Substitutions in a nanobody against a MerR family regulator

The target is a MerR family transcriptional regulator from Pseudomonadota, or possibly one domain of it: MASYGIREIAREAGCNEQTVRWYEEQGLLPPVARTGGGQRRYSERHRQHLNFLRHARELGFSLDAIRELLTLYQAPDRACAAADEIAARQLGEVRRKIQRLQRLETELARMLAACEGGRIADCRVIETLADHSHAHCLSEDHAA

The starting nanobody, numbered sequentially along its chain, is: EVQLVESGGGLVQAGGSLRLSCVASGITLGNSESAWYRQPPGNERDWVATIRGSSTEYADSVKGRFTVSRDNAKNTLYLQMNSLEPEDTATYYCWDSKVYIWGQGTLVTVSS

Co-folded model of the target and the binder:
């Protein structure tokens, strides 16, 4: 059976050691046994859970949604509709984020095309970030 | 909704015993993996004992003194704590693999 220390499991799961400890504190991992010397030892189950957590967080699921998904994963005989509803809500959020990122891409491209080198007081990038008008593009649904 | 509710904590003299209960609602524990943790004052929450099916495991500091068990008819996880020491003073929490949440905890204070 694979057995990992915290540095190893963090590397295998694509996250840092502090993140692993935080997930453990949130109750999101199976129990972590200790060696006779007191070191935490993680298993392949922990790697699989951490991988699930990383992917779900990358997709933007909230911790509450992740807890729901984990409980459904542990009860494979339950109807899939609950998982589908969670994923559908997240898909909507992802689509809205894509639209916001596309607006940001357009705005940054505009700023760079208009920007001339020089002093910070003359910088279009700084001017736009300080200007109230660009907040409308980043904070509202009607932006391109 | 799904809940884990711990009870049975209190003040007890060193050498004494307590039995903690964790009642699950909204799910059936069955033979899932369940565990007890504890958080001493000012310290991190730390693993105490696990039950999975009929298999049990214990932290070295409690082995021989604590017994984890489950009553599926009552949907309840237990921790029998004997020969209590002041170092066992902590808030005790239960956990289960079907819920991935902590309960509210129950405080155990062991006086010398």
């Amino acid at each position: 059976m694979a057995s990992y220390g915290i540095r190893e499991i963090a590397r295998e799961a694509g996250c840092n050691e502090q993140t692993v400890r935080w997930y453990e504190e949130q109750g999101l991992l199976p129990p972590v046994a200790r060696t006779g010397g007191g070191q935490r030892r993680y298993s392949e189950r922990h790697r699989q859970h951490l991988n699930f957590l990383r992917h779900a967080r990358e997709l933007g699921f909230s911790l509450d949604a992740i807890r729901e998904l984990l409980t459904l994963y542990q009860a494979p005989d339950r109807a899939c509709a609950a998982a589908d509803e969670i994923a559908a809500r997240q898909l909507g959020e992802v689509r809205r984020k894509i639209q916001r990122l596309q607006r940001l891409e357009t705005e940054l491209a505009r700023m760079l095309a208009a920007c001339e080198g020089g002093r910070i007081a003359d910088c279009r990038v700084i001017e736009t970030l300080a200007d109230h008008s660009h907040a409308h593009c980043l904070s509202e649904d009607h932006a391109a | 909704e799904v809940q884990l509710v711990e009870s049975g904590g209190g003040l007890v003299q060193a050498g004494g015993s307590l039995r903690l209960s964790c009642v699950a609602s909204g799910i059936t524990l069955g033979n899932s993996e369940s565990a007890w943790y504890r958080q001493p004052p000012g310290n991190e929450r730390d693993w105490v004992a696990t039950i999975r099916g009929s298999s049990t495991e214990y932290a070295d500091s409690v082995k021989g003194r604590f017994t984890v068990s489950r009553d599926n008819a009552k949907n309840t996880l237990y921790l029998q704590m004997n020969s209590l020491e002041p170092e066992d003073t902590a808030t005790y929490y239960c956990w289960d693999s079907k819920v991935y949440i902590w309960g509210q905890g129950t405080l155990v204070t062991v006086s010398s």

Every structure here, and every gain, loss or lack of change, is a computed estimate rather than a measurement.

We begin with proline in place of Tyr100, in the binder's CDR3, and predicted binding is about the same. The tyrosine lies against the target's Leu28, His49, Leu70, Thr71 and Gln74, hydrogen bonding to His49 and Gln74. Proline gives up those bonds but packs against Leu28, Arg67 and Leu70 and keeps a backbone hydrogen bond to Arg67. New contacts from the binder's Ser97 and Lys98 may compensate. The starting design remains the incumbent, the best so far, on which each variant is built.

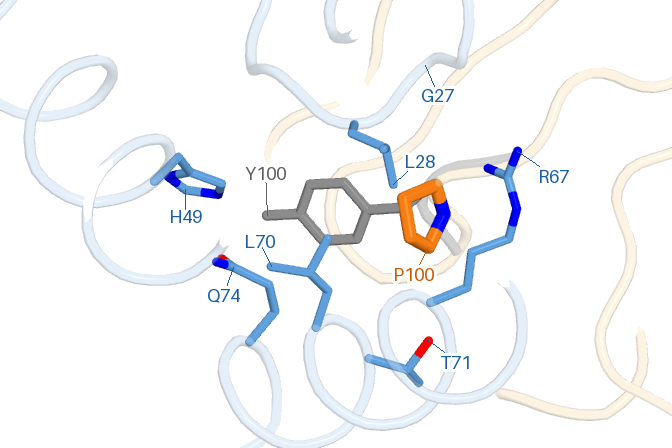
Proline in place of Tyr100 near the target's Leu28, His49 and Arg67, with the old side chain gray, the new one orange and target residues blue. These views use one predicted model apiece and draw its polar contacts as dashes; the text follows the consensus of the predictions, so the two can differ.

Next come leucine in place of Glu33, in CDR1, and tryptophan in place of Thr50, in CDR2. The predicted loss is large, and the variant cannot be placed reliably on the target. Glu33 had rested on the target's Pro31 and formed a salt bridge with its Arg45, while Thr50 only grazed Pro31. Lost charge pairing or added bulk could be responsible.

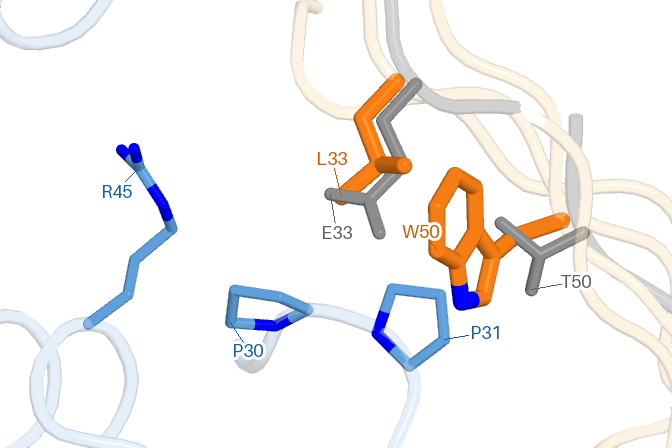
Leucine in place of Glu33 and tryptophan in place of Thr50, with the target's Pro30, Pro31 and Arg45.

With leucine in place of Thr50, predicted binding is stronger. Leucine settles against the target's Pro31, whose nonpolar ring plausibly suits it better than a short, polar threonine. The binder's Trp47 also gains a hydrogen bond to the backbone of target Val32, and its Glu44 a salt bridge with target Arg21. This variant becomes the incumbent.

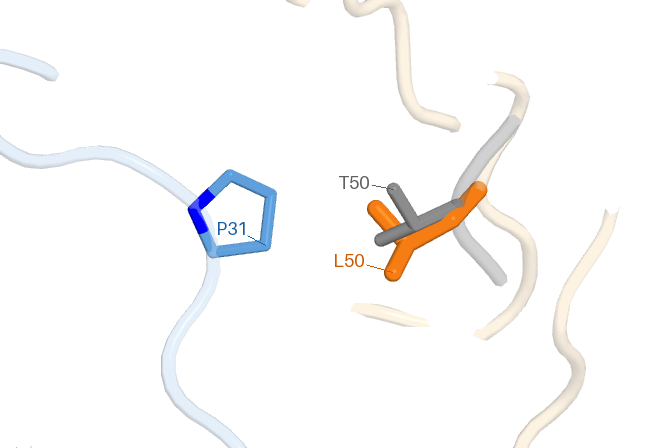
Leucine in place of Thr50, beside the target's Pro31.

Glutamine in place of Ile101, in CDR3, makes no appreciable difference to predicted binding. Both side chains lie against the target's Arg67, so this contact does not appear to need a strictly hydrophobic partner. Ile101 stays.

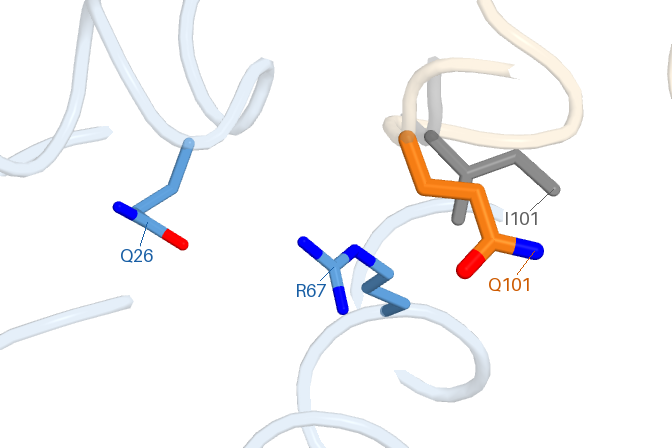
Glutamine in place of Ile101, with the target's Gln26 and Arg67.

Aspartate in place of Ser97, together with tryptophan in place of Val99, brings a large predicted loss. These CDR3 residues had only brushed the target, Ser97 at Arg45 and Gln74, and Val99 at Arg67 and Thr71. The variant has no dependable docked structure, and such light contacts do not explain why. The new charge or the large ring may disturb the loop.

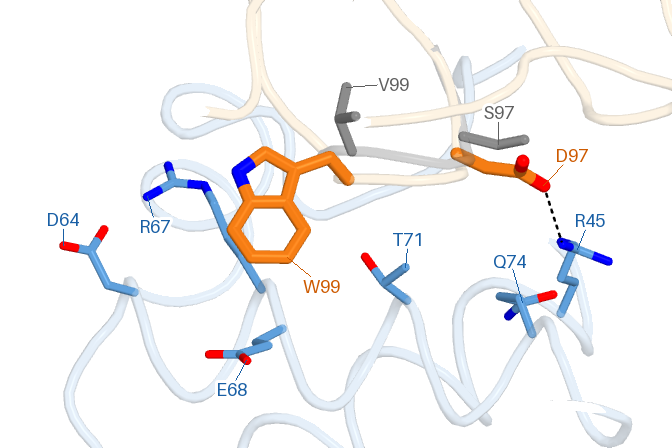
Aspartate in place of Ser97 and tryptophan in place of Val99, near the target's Arg45, Arg67, Thr71 and Gln74.

Now take alanine in place of Glu33. Predicted binding is far weaker, with no convincing arrangement of the complex. Alanine can neither pair with the target's Arg45 nor offer much surface to Pro31. This single substitution shows that Glu33 matters in the model, probably through its charge, and its removal may have been enough to account for the earlier leucine and tryptophan result.

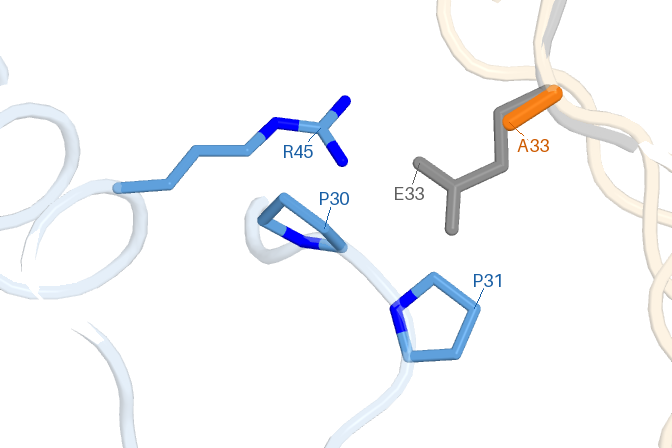
Alanine in place of Glu33, laid onto the earlier design's pose, with the target's Pro30, Pro31 and Arg45.

Asparagine in place of Ser97 leaves predicted binding essentially unchanged. Like serine, it is small, neutral and polar, and it only skims the target's Arg45 and Gln74. The binder's Tyr100 loses its hydrogen bond to target His49 at no evident cost. We keep the serine.

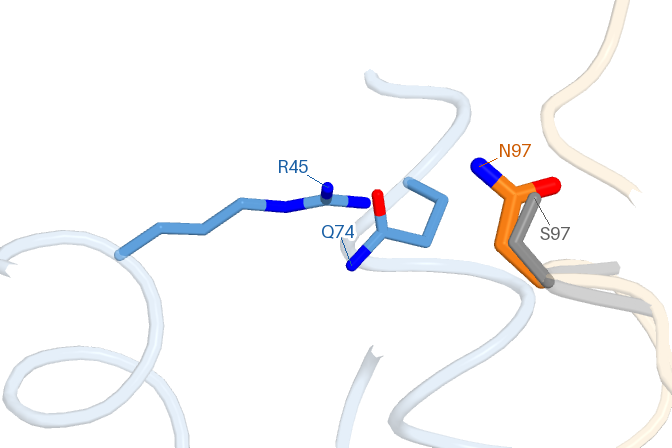
Asparagine in place of Ser97, with the target's Arg45 and Gln74.

Glutamate in place of Trp95, in CDR3, gives a large predicted loss, and the model finds no trustworthy binding position. The tryptophan had covered Gly27, Pro30 and Pro31 in a target loop and hydrogen bonded to the Gly27 backbone. Glutamate lacks both the broad ring and the hydrogen bond donor, and would presumably bring a charge against a largely nonpolar patch.

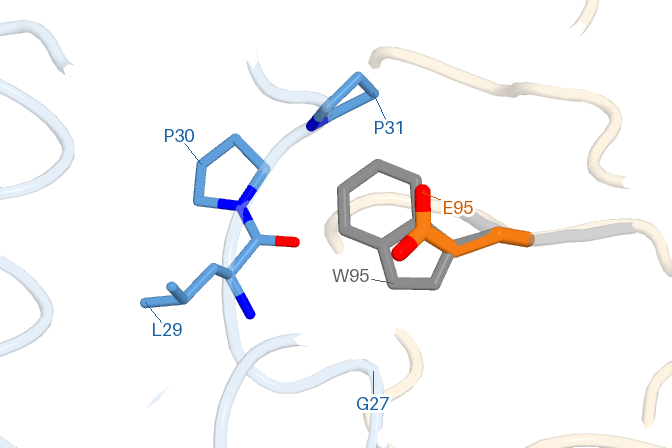
Glutamate in place of Trp95, laid onto the earlier design's pose, with the target's Gly27, Pro30 and Pro31.

For arginine in place of Tyr100, the prediction is neither a gain nor a loss. Arginine preserves the hydrogen bond to the target's His49 and the backbone bond to Arg67. It trades packing on Leu28, His49 and Gln74 for packing on Arg67 and a hydrogen bond to the Leu28 backbone, while still touching Leu70. The exchange seems to be an even one, and Tyr100 is retained.

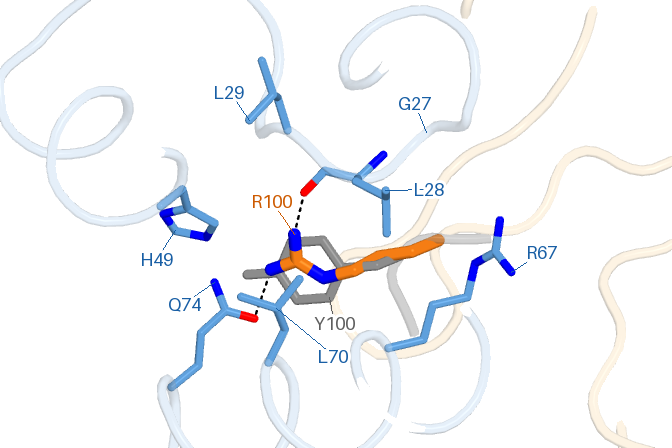
Arginine in place of Tyr100, among the target's Leu28, His49, Arg67 and Leu70.

With isoleucine in place of Thr28, in CDR1, predicted binding holds level. Neither residue makes lasting contact with the target. A salt bridge appears elsewhere, between the binder's Arg45 and the target's Glu25, but brings no clear benefit, and the incumbent stands.

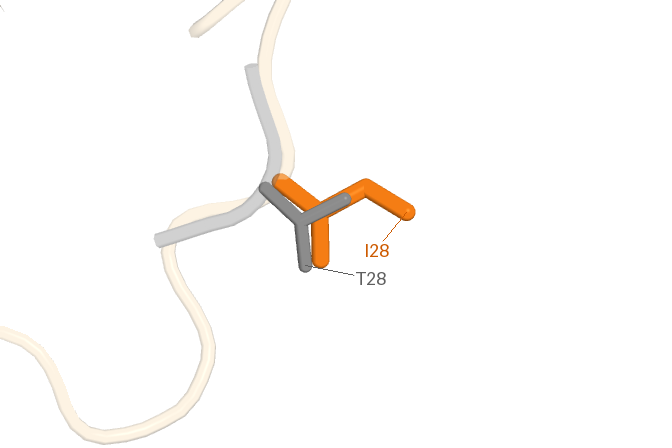
Isoleucine in place of Thr28, with no target residue close enough to be drawn.

Serine in place of Val99, combined with threonine in place of Tyr100, makes predicted binding weaker. Serine loses valine's faint contact with the target. Threonine keeps only the backbone bond to target Arg67, leaving behind Leu28, His49, Leu70 and Gln74. Proline and arginine both retained some packing here, so its disappearance is a plausible cause, though the serine may contribute.

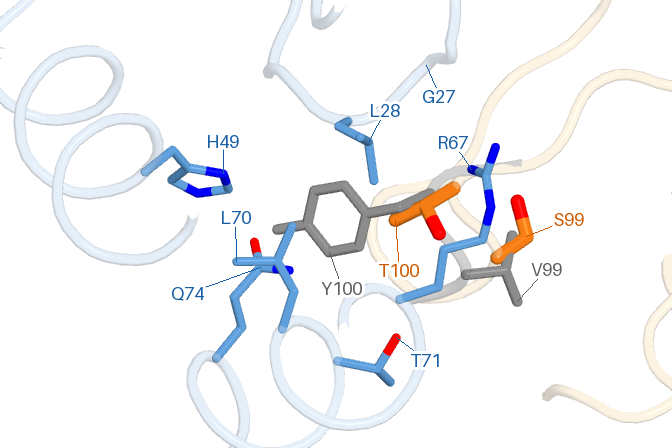
Serine in place of Val99 and threonine in place of Tyr100, near the target's Leu28, His49, Arg67 and Leu70.

The next variant has serine in place of Leu50 and asparagine in place of Ser97, and the result is a predicted loss. Serine hardly reaches the target's Pro31, and the bond from binder Trp47 to the target's Val32 backbone disappears. Asparagine remains at the fringe, near Thr71 and Gln74. Since it was neutral on its own, the evidence points to position 50 and the value of a nonpolar side chain there.

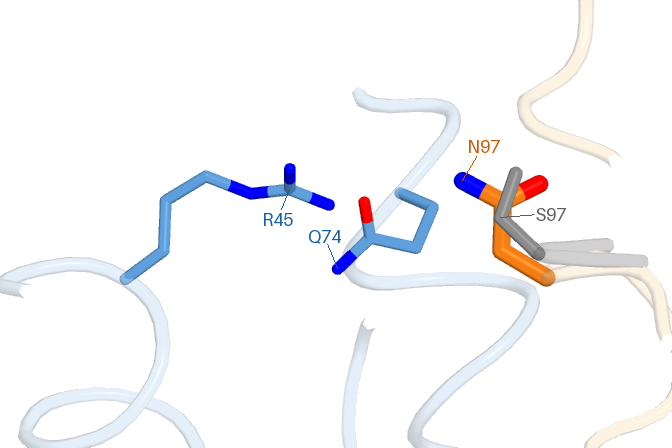
Asparagine in place of Ser97, one of this variant's two substitutions, with the target's Arg45 and Gln74.

Predicted binding with methionine in place of Trp95 is weaker. Methionine still lies against the target's Gly27 and Pro31, but loses Pro30 and the hydrogen bond to Gly27. Surrounding contacts shift: the binder's Ala35 and Tyr37 engage the target loop, Trp47 moves from Pro31 to Val32, and Glu44 loses its salt bridge with target Arg40. Hydrophobic character apparently does only part of the tryptophan's job.

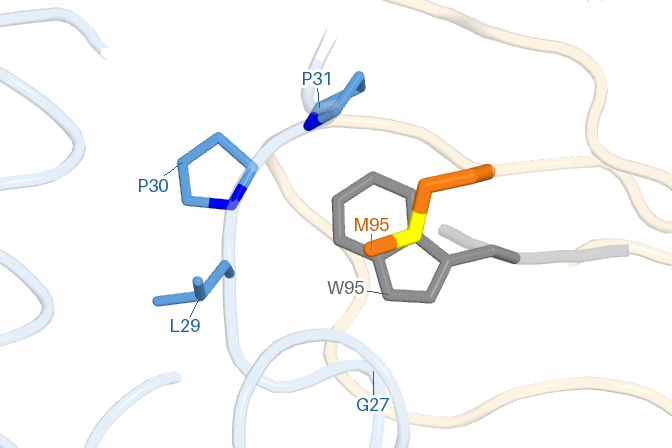
Methionine in place of Trp95, with the target's Gly27, Pro30 and Pro31.

Arginine in place of Ser97 produces a predicted loss. The longer side chain makes a hydrogen bond to the target's Gln74, but also brings a positive charge close to the target's Arg45. Repulsion probably outweighs the new bond.

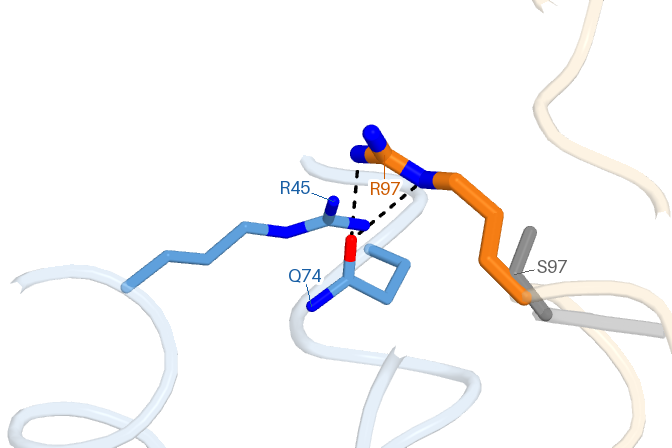
Arginine in place of Ser97, with the target's Arg45 and Gln74.

Serine in place of Ala35, in CDR1, weakens predicted binding. Either residue only just meets the target's Pro31, so the direct contact explains little. The binder's Arg45 gains a salt bridge with target Glu25, while Trp47 loses its bond to the target's Val32 backbone. The added hydroxyl may unsettle the packing nearby.

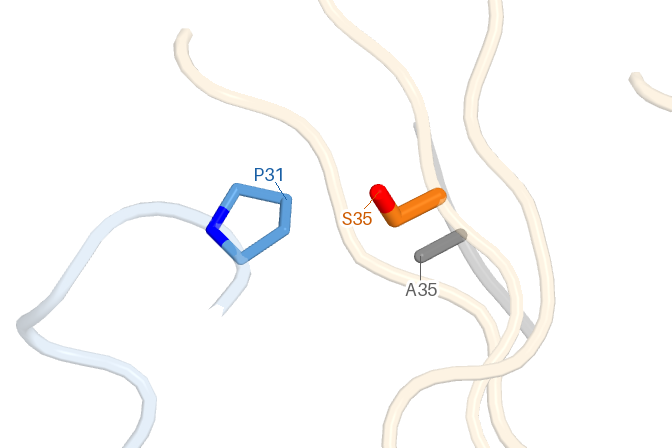
Serine in place of Ala35, beside the target's Pro31.

We turn to isoleucine in place of Leu50 with tryptophan in place of Tyr100, which gives a predicted gain. Isoleucine maintains the packing on the target's Pro31. Tryptophan gives up the hydrogen bond to His49, keeps the backbone bond to Arg67, and spreads over Leu29, Pro30 and Arg67 as well as Leu28, His49, Leu70 and Gln74. That wider coverage is an attractive explanation, but neither substitution is tested alone. Both pass into the new incumbent.

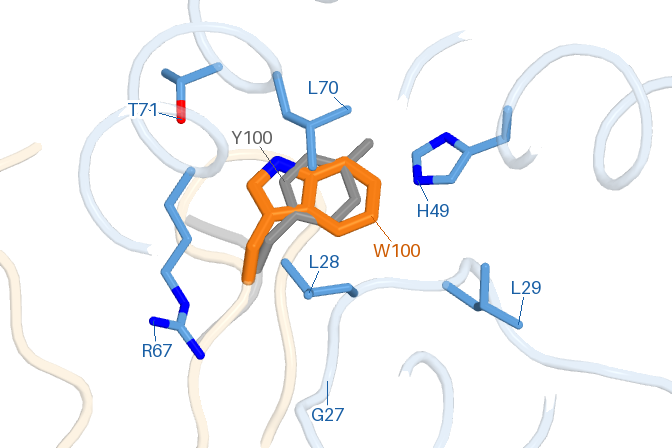
Tryptophan in place of Tyr100, one of this variant's two substitutions, among the target's Leu28, Leu29, His49, Arg67 and Leu70.

With leucine in place of Ser97 and glutamate in place of Val99, predicted binding is much weaker, and no credible complex emerges. Ser97 had only grazed the target's Gln74, and Val99 its Arg67 and Thr71. Again the contacts leave the loss unexplained. These positions may help shape CDR3, but we cannot separate the two effects.

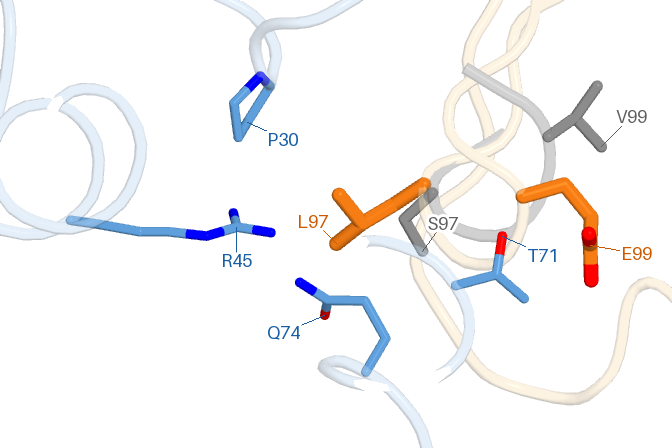
Leucine in place of Ser97 and glutamate in place of Val99, laid onto the earlier design's pose, near the target's Arg45, Thr71 and Gln74.

Isoleucine in place of Ala35, along with valine in place of Ile101, leads to a large predicted loss and leaves the binder's position uncertain. Ala35 had sat just within reach of the target's Pro31, and Ile101 against its Arg67. Given that position 101 accepted glutamine while position 35 fared poorly even with serine, crowding at 35 is the likelier cause, though that is an inference.

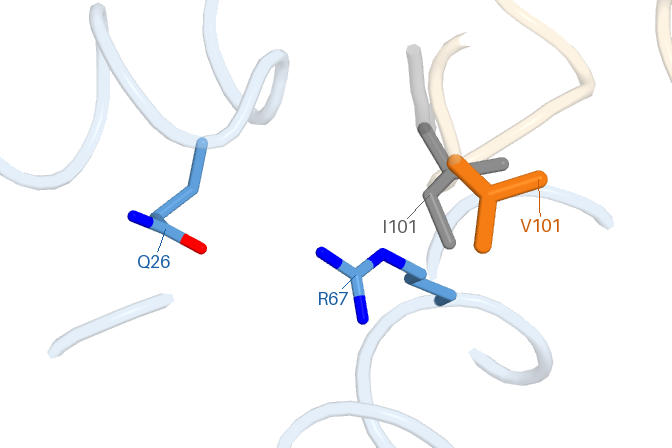
Valine in place of Ile101, one of this variant's two substitutions, laid onto the earlier design's pose, with the target's Gln26 and Arg67.

The best design overall therefore carries isoleucine in place of the original Thr50 and tryptophan in place of Tyr100. Its predicted binding is far stronger than that of the starting nanobody, and the modelled interface is moderately confident.

Its sequence is: EVQLVESGGGLVQAGGSLRLSCVASGITLGNSESAWYRQPPGNERDWVAIIRGSSTEYADSVKGRFTVSRDNAKNTLYLQMNSLEPEDTATYYCWDSKVWIWGQGTLVTVSS

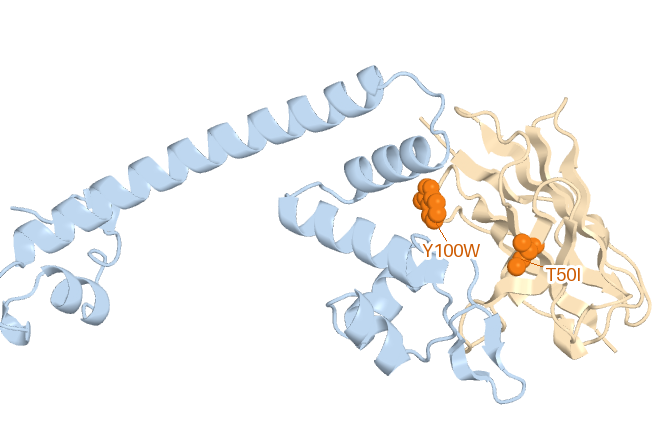
The whole final complex, with the target pale blue, the binder pale orange and the side chains that differ from the start as orange spheres.

So what does this target want? The predictions favor nonpolar coverage of its loop from Gly27 to Val32. On the binder, that means tryptophan at 95, for its ring and its hydrogen bond to Gly27, and leucine or isoleucine at 50, joining Trp47 against Pro31. Position 100 needs a side chain that packs against the target around Leu28 and Leu70. Tyrosine, proline and arginine are comparable, and tryptophan features in the best design.

The predictions also favor keeping the binder's Glu33 opposite the target's Arg45. Binder Glu44 and Asp46 pair with target Arg40 and Arg34, and binder Trp102 bonds to the target's Glu25 backbone, though no variant tests these residues.

Finally, they favor alanine at binder position 35, a small neutral polar residue at 97 and, more tentatively, valine at 99, while 28 and 101 allow some latitude. What to avoid is removing the acid at 33, giving up the ring at 95, putting a small polar residue at 50, or bringing another positive charge near the target's Arg45.